Q: The target is the Fe-S cluster assembly iron-binding protein IscA, from Negativicutes.

Target sequence: MNIIIEPDARNYIMKKNKDKAITVTIARRPGGCCGGGCELQLPSVRLGIDPEKVQIYPKAVVEGINVYYVGDVAQRFKTVSVKLEKLLFLKKLIAAGK

Starting antibody Fv, numbered sequentially along each chain: VH: QVQLQQSRAELARPGASVKMSCKASGYNFPNGYFQWVKQRPGQALEWIGYIVPETGSSKNNQKFKDKATLTADKSSSTAYMQLSSLTSDDSAVYYCARVIKRETYWGQGTTLTVSS VL: DIVLTQSPAILSVTPGDSVSLSCRASQSVKNFLHWYQQRSHESPRLLITYVNKRASGIPSRFSGNGSGTDFTLNINSVETEDFGMYFCQQRDDTPYTFGGGTKLEIK

Predicted starting complex, target first:
């Protein structure tokens, strides 16, 4: 699995989190299949890492960022990109996979 | 074997502050994290927050954000919780617990009584 | 905040009975569910971690199962030392909330 952190996202993580860490998981949402009833699985990211999950999740270091992730992310996506989305006064980390 | 020794019972006046301690004994004190828990008589356990001694990272339950301050001293293997602006609602037993992978070790509890 | 609902609130049994205690979460906590025993006037003690893993020194009569939102603590052939309070805790998302507890008492 390749992890790409865009420069704006990297700078945000370095500034806002003293552990220089993010957590990547799988979000599930209803998908629009023909016939209905499908579920999409998409990467989801948040700033930081809970201490409970430090003991459990695999870790990768990408450009000085500690990336903790559930194993299923590596199984489902070849590449995960982490971006910073800006809206007015709000900044939010978002993830995309392929 | 990890053992946790908490500070002795406290009697305080409303408006005061108290600082409780939780001293861990055992080889790897900095491993894992500590959590603090409140229990009023006959009631359930209420989570206050955690502290990671190795990094100094902590997080409080929002309910306790202005009430409890969590710190740790790696050199003395001791976690601390300071409770401020005490009221009678703060009267309870306070536990520390150390979480290391699949194990959770509990201290004996510190009783706080707040009375005028 | 994730709410854990334990049932029954009180469970009266005779030593030798087998019992099951329920813990239900308001949303999925995956496998981040833990069980504690608290005897009268004592600190809590870890029984089961991550749904079904017994802590060190815990007798095999204690077991756990479940996933997501519905979890069970099983005590096979209750012994006199088992009477007391039982709490579940989730550690999937902060605050790491506890259930209200089940009191296991002698009939």
């Amino acid at each position: 699995m390749n992890i790409i952190i865009e420069p704006d996202a990297r700078n945000y993580i370095m500034k806002k989190n003293k552990d220089k860490a993010i957590t990547v998981t799988i979000a599930r949402r209803p998908g629009g299949c023909c016939g209905g009833g499908c579920e999409l699985q998409l990467p989801s990211v948040r700033l930081g890492i809970d201490p409970e999950k430090v003991q459990i999740y695999p870790k990768a270091v990408v450009e000085g960022i500690n990336v903790y992730y559930v194993g299923d992310v590596a199984q489902r996506f070849k590449t995960v990109s982490v971006k910073l989305e800006k809206l007015l006064f709000l900044k939010k980390l978002i993830a995309a996979g392929k | 074997q990890v053992q946790l020794q908490q500070s002795r019972a406290e009697l305080a006046r409303p408006g005061a502050s108290v600082k409780m301690s939780c001293k861990a004994s055992g080889y790897n004190f900095p491993n894992g994290y500590f959590q603090w828990v409140k229990q009023r008589p006959g009631q359930a356990l209420e989570w206050i927050g955690y502290i990671v001694p190795e990094t100094g990272s902590s997080k409080n339950n929002q309910k306790f954000k202005d009430k409890a301050t969590l710190t740790a001293d790696k050199s003395s293997s001791t976690a601390y919780m300071q409770l401020s602006s005490l009221t009678s609602d703060d009267s309870a037993v306070y536990y520390c617990a150390r979480v290391i992978k699949r194990e959770t070790y509990w201290g004996q509890g510190t009783t706080l009584t707040v009375s005028s | 905040d994730i709410v854990l609902t334990q049932s029954p609130a009180i469970l009266s049994v005779t030593p030798g009975d087998s019992v099951s205690l329920s813990c239900r979460a308001s949303q999925s906590v995956k496998n981040f569910l833990h069980w504690y025993q608290q005897r009268s006037h004592e600190s809590p003690r870890l029984l089961i971690t991550y749904v079904n893993k017994r802590a060190s020194g815990i007798p095999s009569r204690f077991s756990g199962n479940g996933s997501g939102t519905d979890f069970t603590l099983n005590i096979n052939s209750v012994e006199t030392e088992d009477f007391g309070m039982y709490f579940c805790q989730q550690r999937d998302d902060t605050p790491y909330t506890f259930g209200g507890g089940t009191k296991l008492e002698i009939k």

A: Every structure and outcome here comes from a model's prediction, not from an experiment.

Q: In the first trial, is binding impaired by heavy-chain F29D+V99T?

A: Not at all; it's predicted to be enhanced, and the pair enters the baseline. Heavy-chain position 29 makes no lasting contact either way, and Thr99, like the valine, only grazes target Glu52 and Gln55. Light-chain Tyr96 settles against target Asp50, while light-chain Phe32 leaves target Ile56. These shifts don't clearly explain the gain, and neither change can take the credit alone.

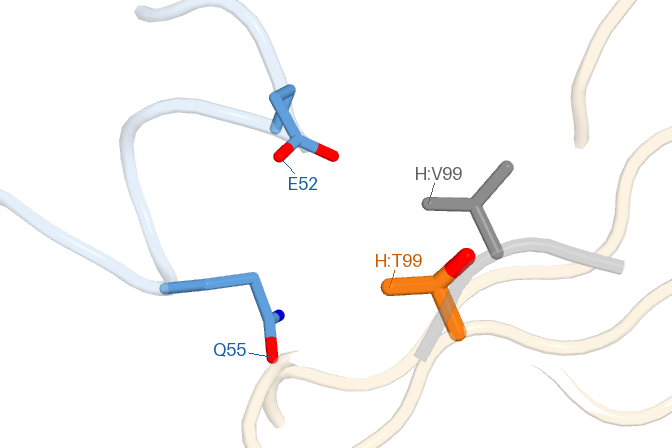
Heavy-chain V99T near target Glu52 and Gln55, with the old side chain gray, the new one orange and target residues blue. Here and below, any dashes link polar atoms that lie close in one sampled model; a bond that most other predictions lack is treated as absent in the text.

Q: Would heavy-chain Y33L help or hurt the interaction with the target?

A: Hurt, and badly, the prediction says. Heavy-chain Tyr33 rests on target Pro51 and hydrogen-bonds to target Glu52. Leucine has neither the ring nor the hydroxyl, a plausible cause, though the variant can't be placed reliably enough to read its contacts.

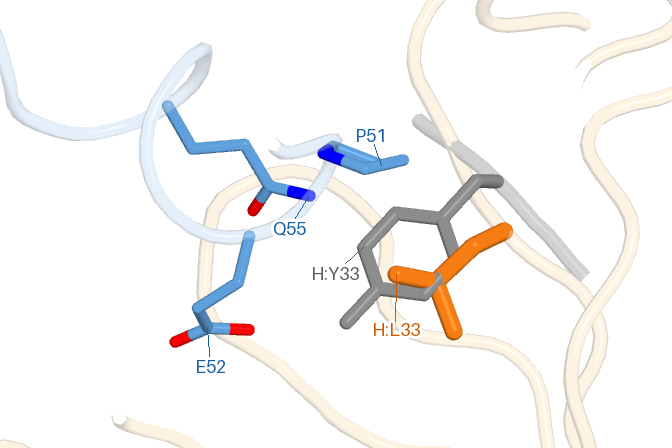
Heavy-chain Y33L with target Pro51, Glu52 and Gln55.

Q: If heavy-chain Y33D + light-chain F32N were made, would binding suffer?

A: Yes, predicted binding would suffer greatly. Besides the tyrosine, this removes light-chain Phe32's ring from target Glu52 and Lys53. An aspartate might also repel that glutamate, but with no dependable bound structure, this is only an inference.

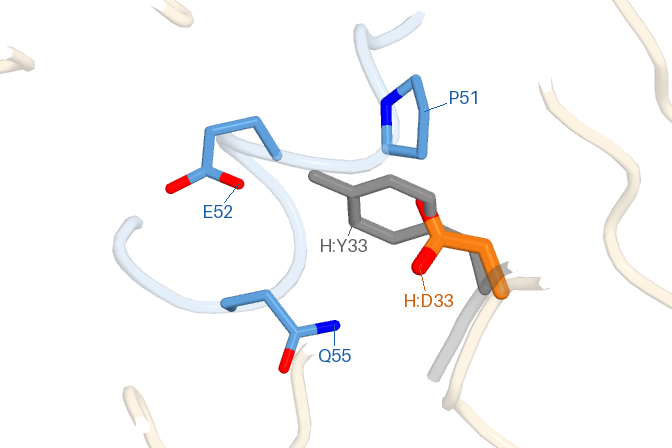
Heavy-chain Y33D, overlaid on the earlier design's pose, with target Pro51, Glu52 and Gln55.

Q: Is binding impaired by light-chain D92R?

A: Yes, it's impaired in the model. Light-chain Asp92 holds target Lys53 through a backbone hydrogen bond and a salt bridge. Arginine keeps the backbone bond but cannot pair with a positive charge. That loss probably outweighs light-chain Phe32's renewed contact with target Ile56.

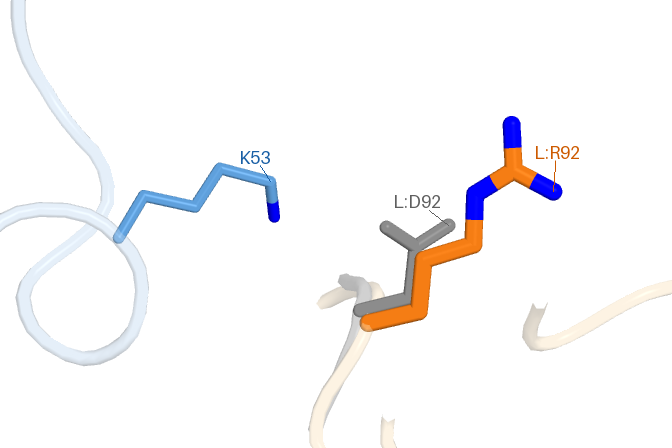
Light-chain D92R beside target Lys53.

Q: Would heavy-chain Y50V help or hurt?

A: It's predicted to hurt severely. Heavy-chain Tyr50 lies against target Pro51, and aromatic faces suit proline rings well. Valine may be too short to reach, although the variant's position on the target is too uncertain to tell.

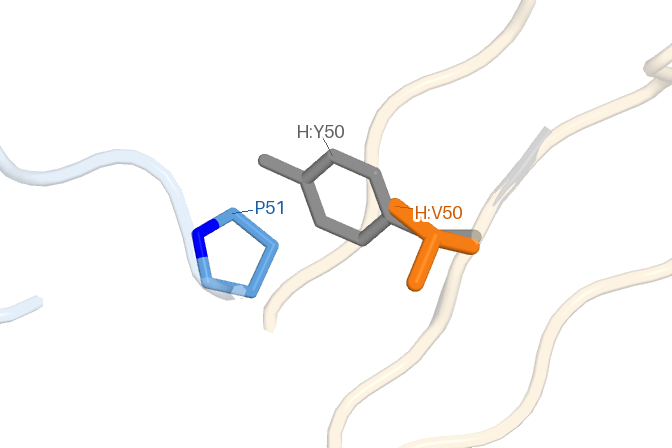
Heavy-chain Y50V, overlaid on the earlier design's pose, with target Pro51.

Q: With heavy-chain R102T + light-chain Y50F, would binding suffer?

A: No, it's expected to hold about steady, and the baseline stays. Heavy-chain Thr102 gives up the arginine's contact with target Ile56. Light-chain Phe50 still meets that isoleucine but loses the tyrosine's packing and hydrogen bond with target Glu52. Light-chain His34 now bonds to the glutamate, perhaps compensating.

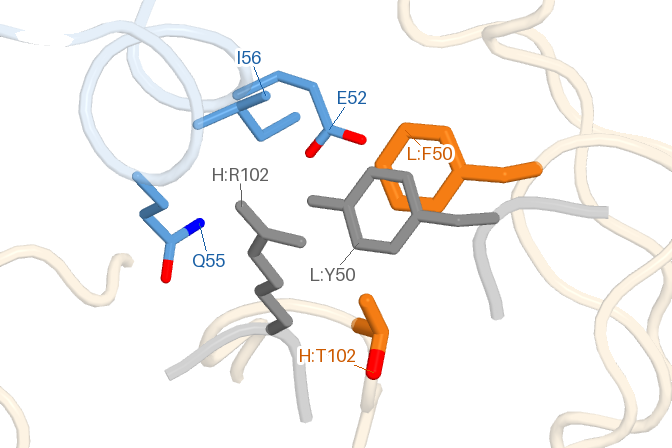
Light-chain Y50F and heavy-chain R102T with target Glu52, Gln55 and Ile56.

Q: Is binding impaired by heavy-chain Y50R+T55I?

A: Yes, computed binding is impaired. Heavy-chain Arg50 still lies on target Pro51, though without an aromatic face. Heavy-chain Ile55 touches target Asp19 but lacks the hydroxyl with which threonine hydrogen-bonds to it. Either difference could be responsible.

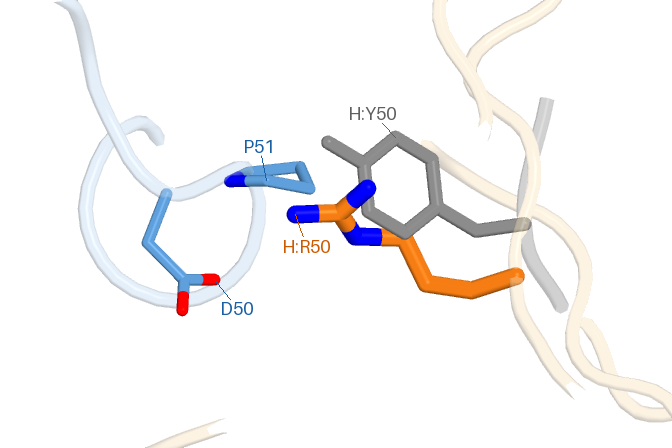
Heavy-chain Y50R with target Asp50 and Pro51.

Q: Would heavy-chain T55S help or hurt the interaction?

A: Help, according to the prediction, so it joins the baseline. Serine keeps the hydrogen bond to target Asp19 and also nestles against the target loop at Lys18 and Asp19. Elsewhere, heavy-chain Thr99 closes on target Gln55. Shedding threonine's methyl group may let the loop sit nearer.

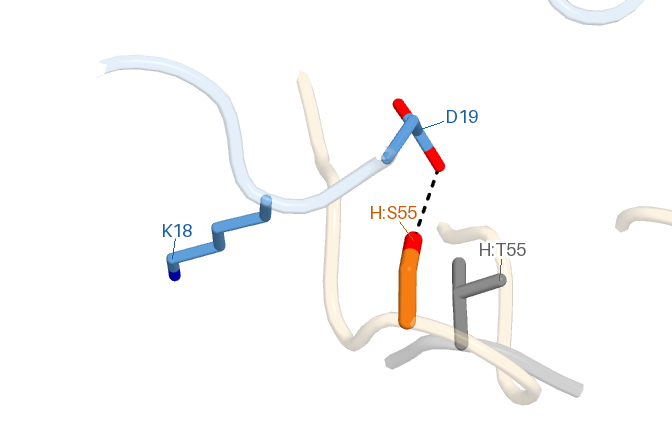
Heavy-chain T55S beside target Lys18 and Asp19.

Q: If heavy-chain E103L were made, would binding suffer?

A: No, it would hold roughly steady in the model, and the change isn't kept. Although this position lies in CDR-H3, neither side chain consistently reaches the target, which may be why losing the charge matters little.

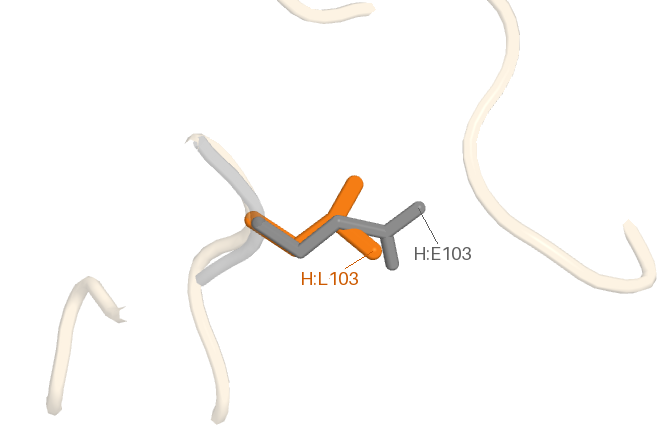
Heavy-chain E103L, with no target residue close enough to draw.

Q: Is binding impaired by heavy-chain N31Y?

A: Yes, it's predicted to weaken. Heavy-chain Asn31 touches target Val54 and has a backbone hydrogen bond with target Gln55. Tyrosine touches both but loses the bond. Heavy-chain Thr99's packing and Arg102's hydrogen bonds with that glutamine also go, suggesting that the bulky ring unsettles its neighbours.

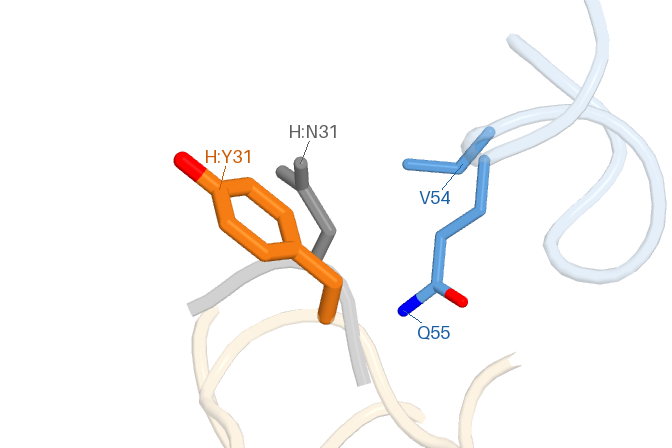
Heavy-chain N31Y with target Val54 and Gln55.

Q: Would heavy-chain S55Y + light-chain H34R help or hurt?

A: Hurt, by a wide predicted margin. Light-chain Arg34 forms a salt bridge with target Glu52, which the histidine only brushes. But heavy-chain Tyr55 merely leans on target Asp19, losing serine's hydrogen bond there and its contact with target Lys18. Heavy-chain Thr99's packing and Arg102's bonds with target Gln55 disappear too. A new charge pair evidently doesn't guarantee a better fit overall.

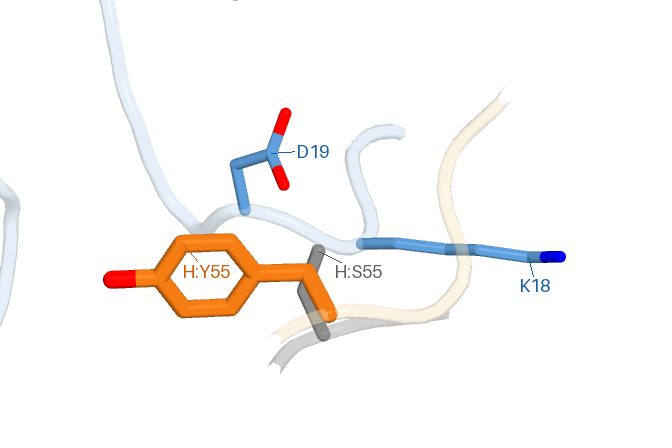
Heavy-chain S55Y beside target Lys18 and Asp19.

Q: If light-chain Y50I+R91L were made, would binding suffer?

A: Yes, modelled binding would suffer. Light-chain Ile50 loses the tyrosine's hold on target Glu52 and Ile56, and light-chain Leu91 touches the glutamate without arginine's salt bridge. Heavy-chain contacts with target Pro51 and Gln55 also thin out. Replacing a carboxylate's polar partners with hydrocarbon is a likely cost.

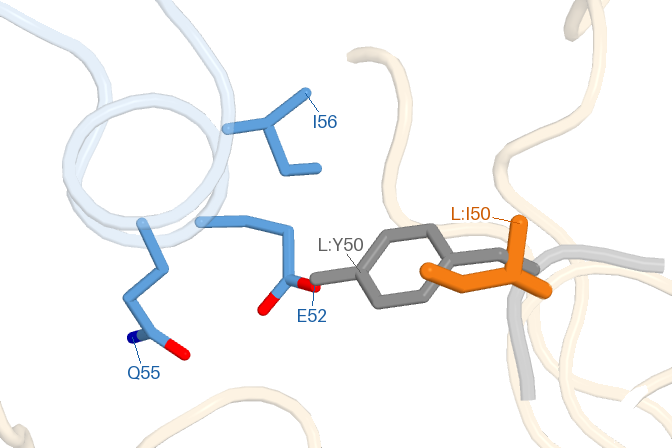
Light-chain Y50I with target Glu52, Gln55 and Ile56.

Q: Is binding impaired by heavy-chain T99V+T104D?

A: Yes, the model has it impaired. Back as valine, heavy-chain position 99 leaves target Gln55 and only skims target Glu52. Heavy-chain Asn31 and Arg102 lose backbone hydrogen bonds to the glutamine, and heavy-chain Ser55 no longer packs against target Asp19. Heavy-chain position 104 has no stable contact either way, so the reversal is the natural suspect, but the aspartate could act indirectly.

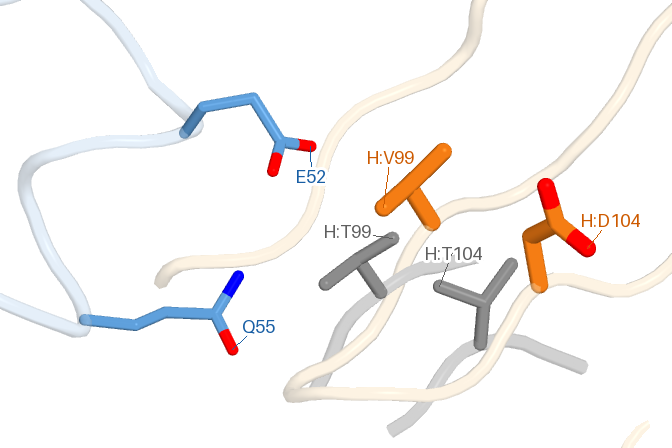
Heavy-chain T99V+T104D with target Glu52 and Gln55.

Q: Would light-chain R54L help or hurt the interaction?

A: Neither, really, as predicted, so the baseline stands. Neither residue engages the target from this CDR-L2 position. Light-chain Asp93 is no longer close to the similarly charged target Asp50, but that brings no evident benefit.

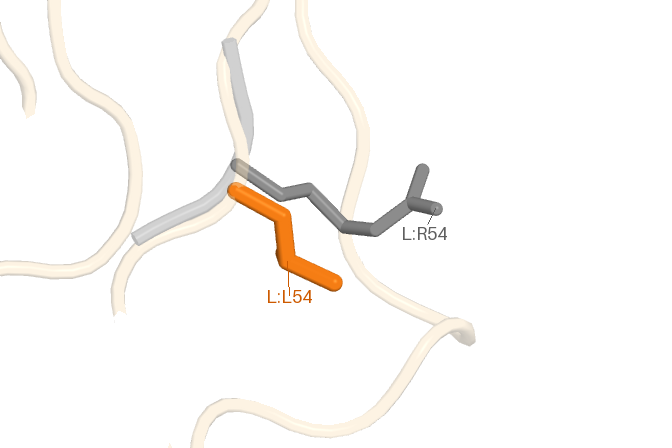
Light-chain R54L, with no target residue near enough to show.

Q: If heavy-chain G32A + light-chain Y96N were made, would binding suffer?

A: No, predicted binding would actually improve, and both changes enter the baseline. Neither new residue keeps contact with the target: heavy-chain Gly32's faint touch on target Gln55 goes, as do light-chain Tyr96's packing and hydrogen bond with target Asp50.

The gain may be indirect. Heavy-chain Tyr33 now presses on target Glu52, light-chain His34 hydrogen-bonds to it, and light-chain Asp93 is no longer near target Asp50. Heavy-chain Lys101 does lose its backbone bond to target Gln55. Which change matters more is unresolved.

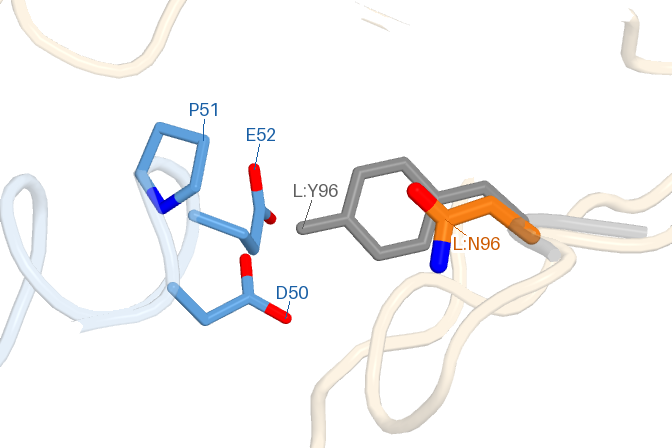
Light-chain Y96N with target Asp50, Pro51 and Glu52.

Q: Is binding impaired by heavy-chain K101R + light-chain R91T?

A: Yes, heavily so in the prediction. Heavy-chain Arg101 gains a backbone hydrogen bond to target Gln55, which the lysine scarcely reaches. However, light-chain Thr91 touches target Glu52 without a salt bridge, light-chain His34 loses its bond there, and heavy-chain Ser55 leaves target Lys18. As with the earlier leucine at light-chain position 91, the missing positive charge is a likely cause, though neither trial isolates it.

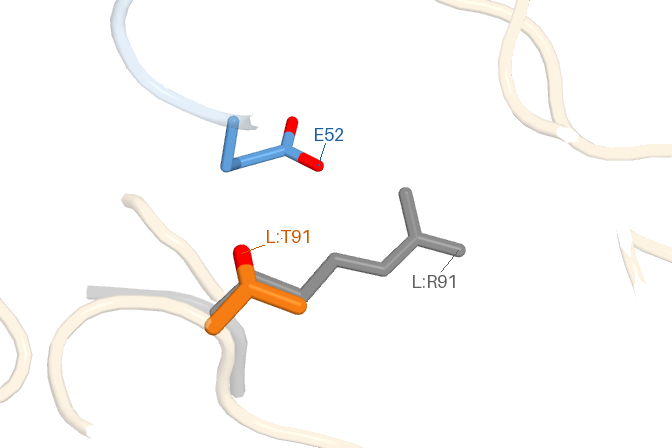
Light-chain R91T beside target Glu52.

Q: Would heavy-chain R102Q + light-chain Y50K help or hurt?

A: The pair is expected to hurt a great deal. Both new residues still touch target Ile56. Heavy-chain Gln102 keeps only a backbone bond from arginine's hold on target Gln55, and light-chain Lys50, despite its charge, fails to replace tyrosine at target Glu52.

Heavy-chain Tyr33 also loses its bond to that glutamate, heavy-chain Ser55 loses its packing on target Lys18 and Asp19, and light-chain Lys30 nears the like charge of target Lys53. A new backbone bond from heavy-chain Thr99 to target Gln55 apparently can't offset all this.

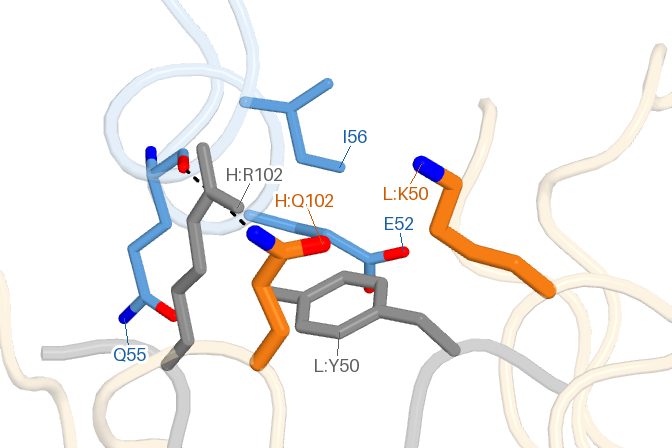
Heavy-chain R102Q and light-chain Y50K with target Glu52, Gln55 and Ile56.

Q: If heavy-chain Y33S were made, would binding suffer?

A: Yes, computed binding would suffer sharply. Serine still touches target Pro51 but loses the packing and hydrogen bond with target Glu52. Heavy-chain Asn31 lets go of target Val54 and Gln55, and heavy-chain Val52 leaves the proline. Since leucine also fares poorly, this position seems to need more than a hydroxyl or hydrophobic bulk alone, probably tyrosine's shape and reach.

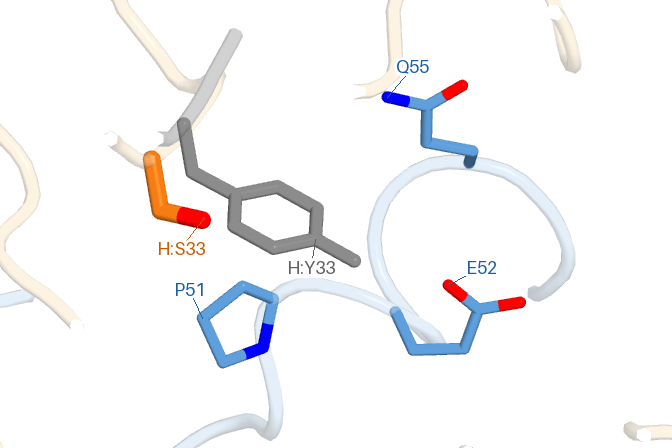
Heavy-chain Y33S with target Pro51, Glu52 and Gln55.

Q: Which design comes out best overall?

A: The one carrying heavy-chain F29D+G32A+T55S+V99T and light-chain Y96N. It's predicted to be far better than the start, with moderate confidence in its modelled interface.

Its sequence: VH: QVQLQQSRAELARPGASVKMSCKASGYNDPNAYFQWVKQRPGQALEWIGYIVPESGSSKNNQKFKDKATLTADKSSSTAYMQLSSLTSDDSAVYYCARTIKRETYWGQGTTLTVSS VL: DIVLTQSPAILSVTPGDSVSLSCRASQSVKNFLHWYQQRSHESPRLLITYVNKRASGIPSRFSGNGSGTDFTLNINSVETEDFGMYFCQQRDDTPNTFGGGTKLEIK

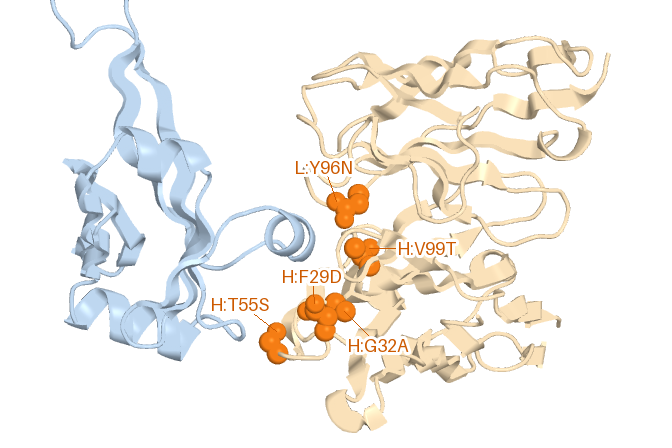
The whole final complex, with the target pale blue, the binder pale orange and side chains that differ from the start as orange spheres.

Q: What does this target want from a binder?

A: The predictions favor a grip on the target's helical stretch from Pro51 to Ile56. Target Pro51 is covered by aromatic heavy-chain Tyr33 and Tyr50, alongside heavy-chain Val52. Target Glu52 takes a positive charge from light-chain Arg91 and hydrogen bonds from heavy-chain Tyr33 and light-chain His34 and Tyr50, though phenylalanine is tolerated at that last position in one paired change. Target Lys53 suits acidic light-chain Asp92, with the ring of light-chain Phe32 beside it.

Heavy-chain Asn31, Thr99 and Arg102 give target Gln55 polar surroundings, although the arginine appears replaceable in that same pair. At the target's Asp19 loop, the predictions favor a small hydroxyl side chain, heavy-chain Ser55, supported by heavy-chain Ser57.

They disfavor replacing heavy-chain Tyr33 or Tyr50, reversing the charge of light-chain Asp92, and putting a large ring at heavy-chain position 31. Paired changes also argue against bulk at heavy-chain position 55 and against taking away the salt bridge from light-chain Arg91 to target Glu52.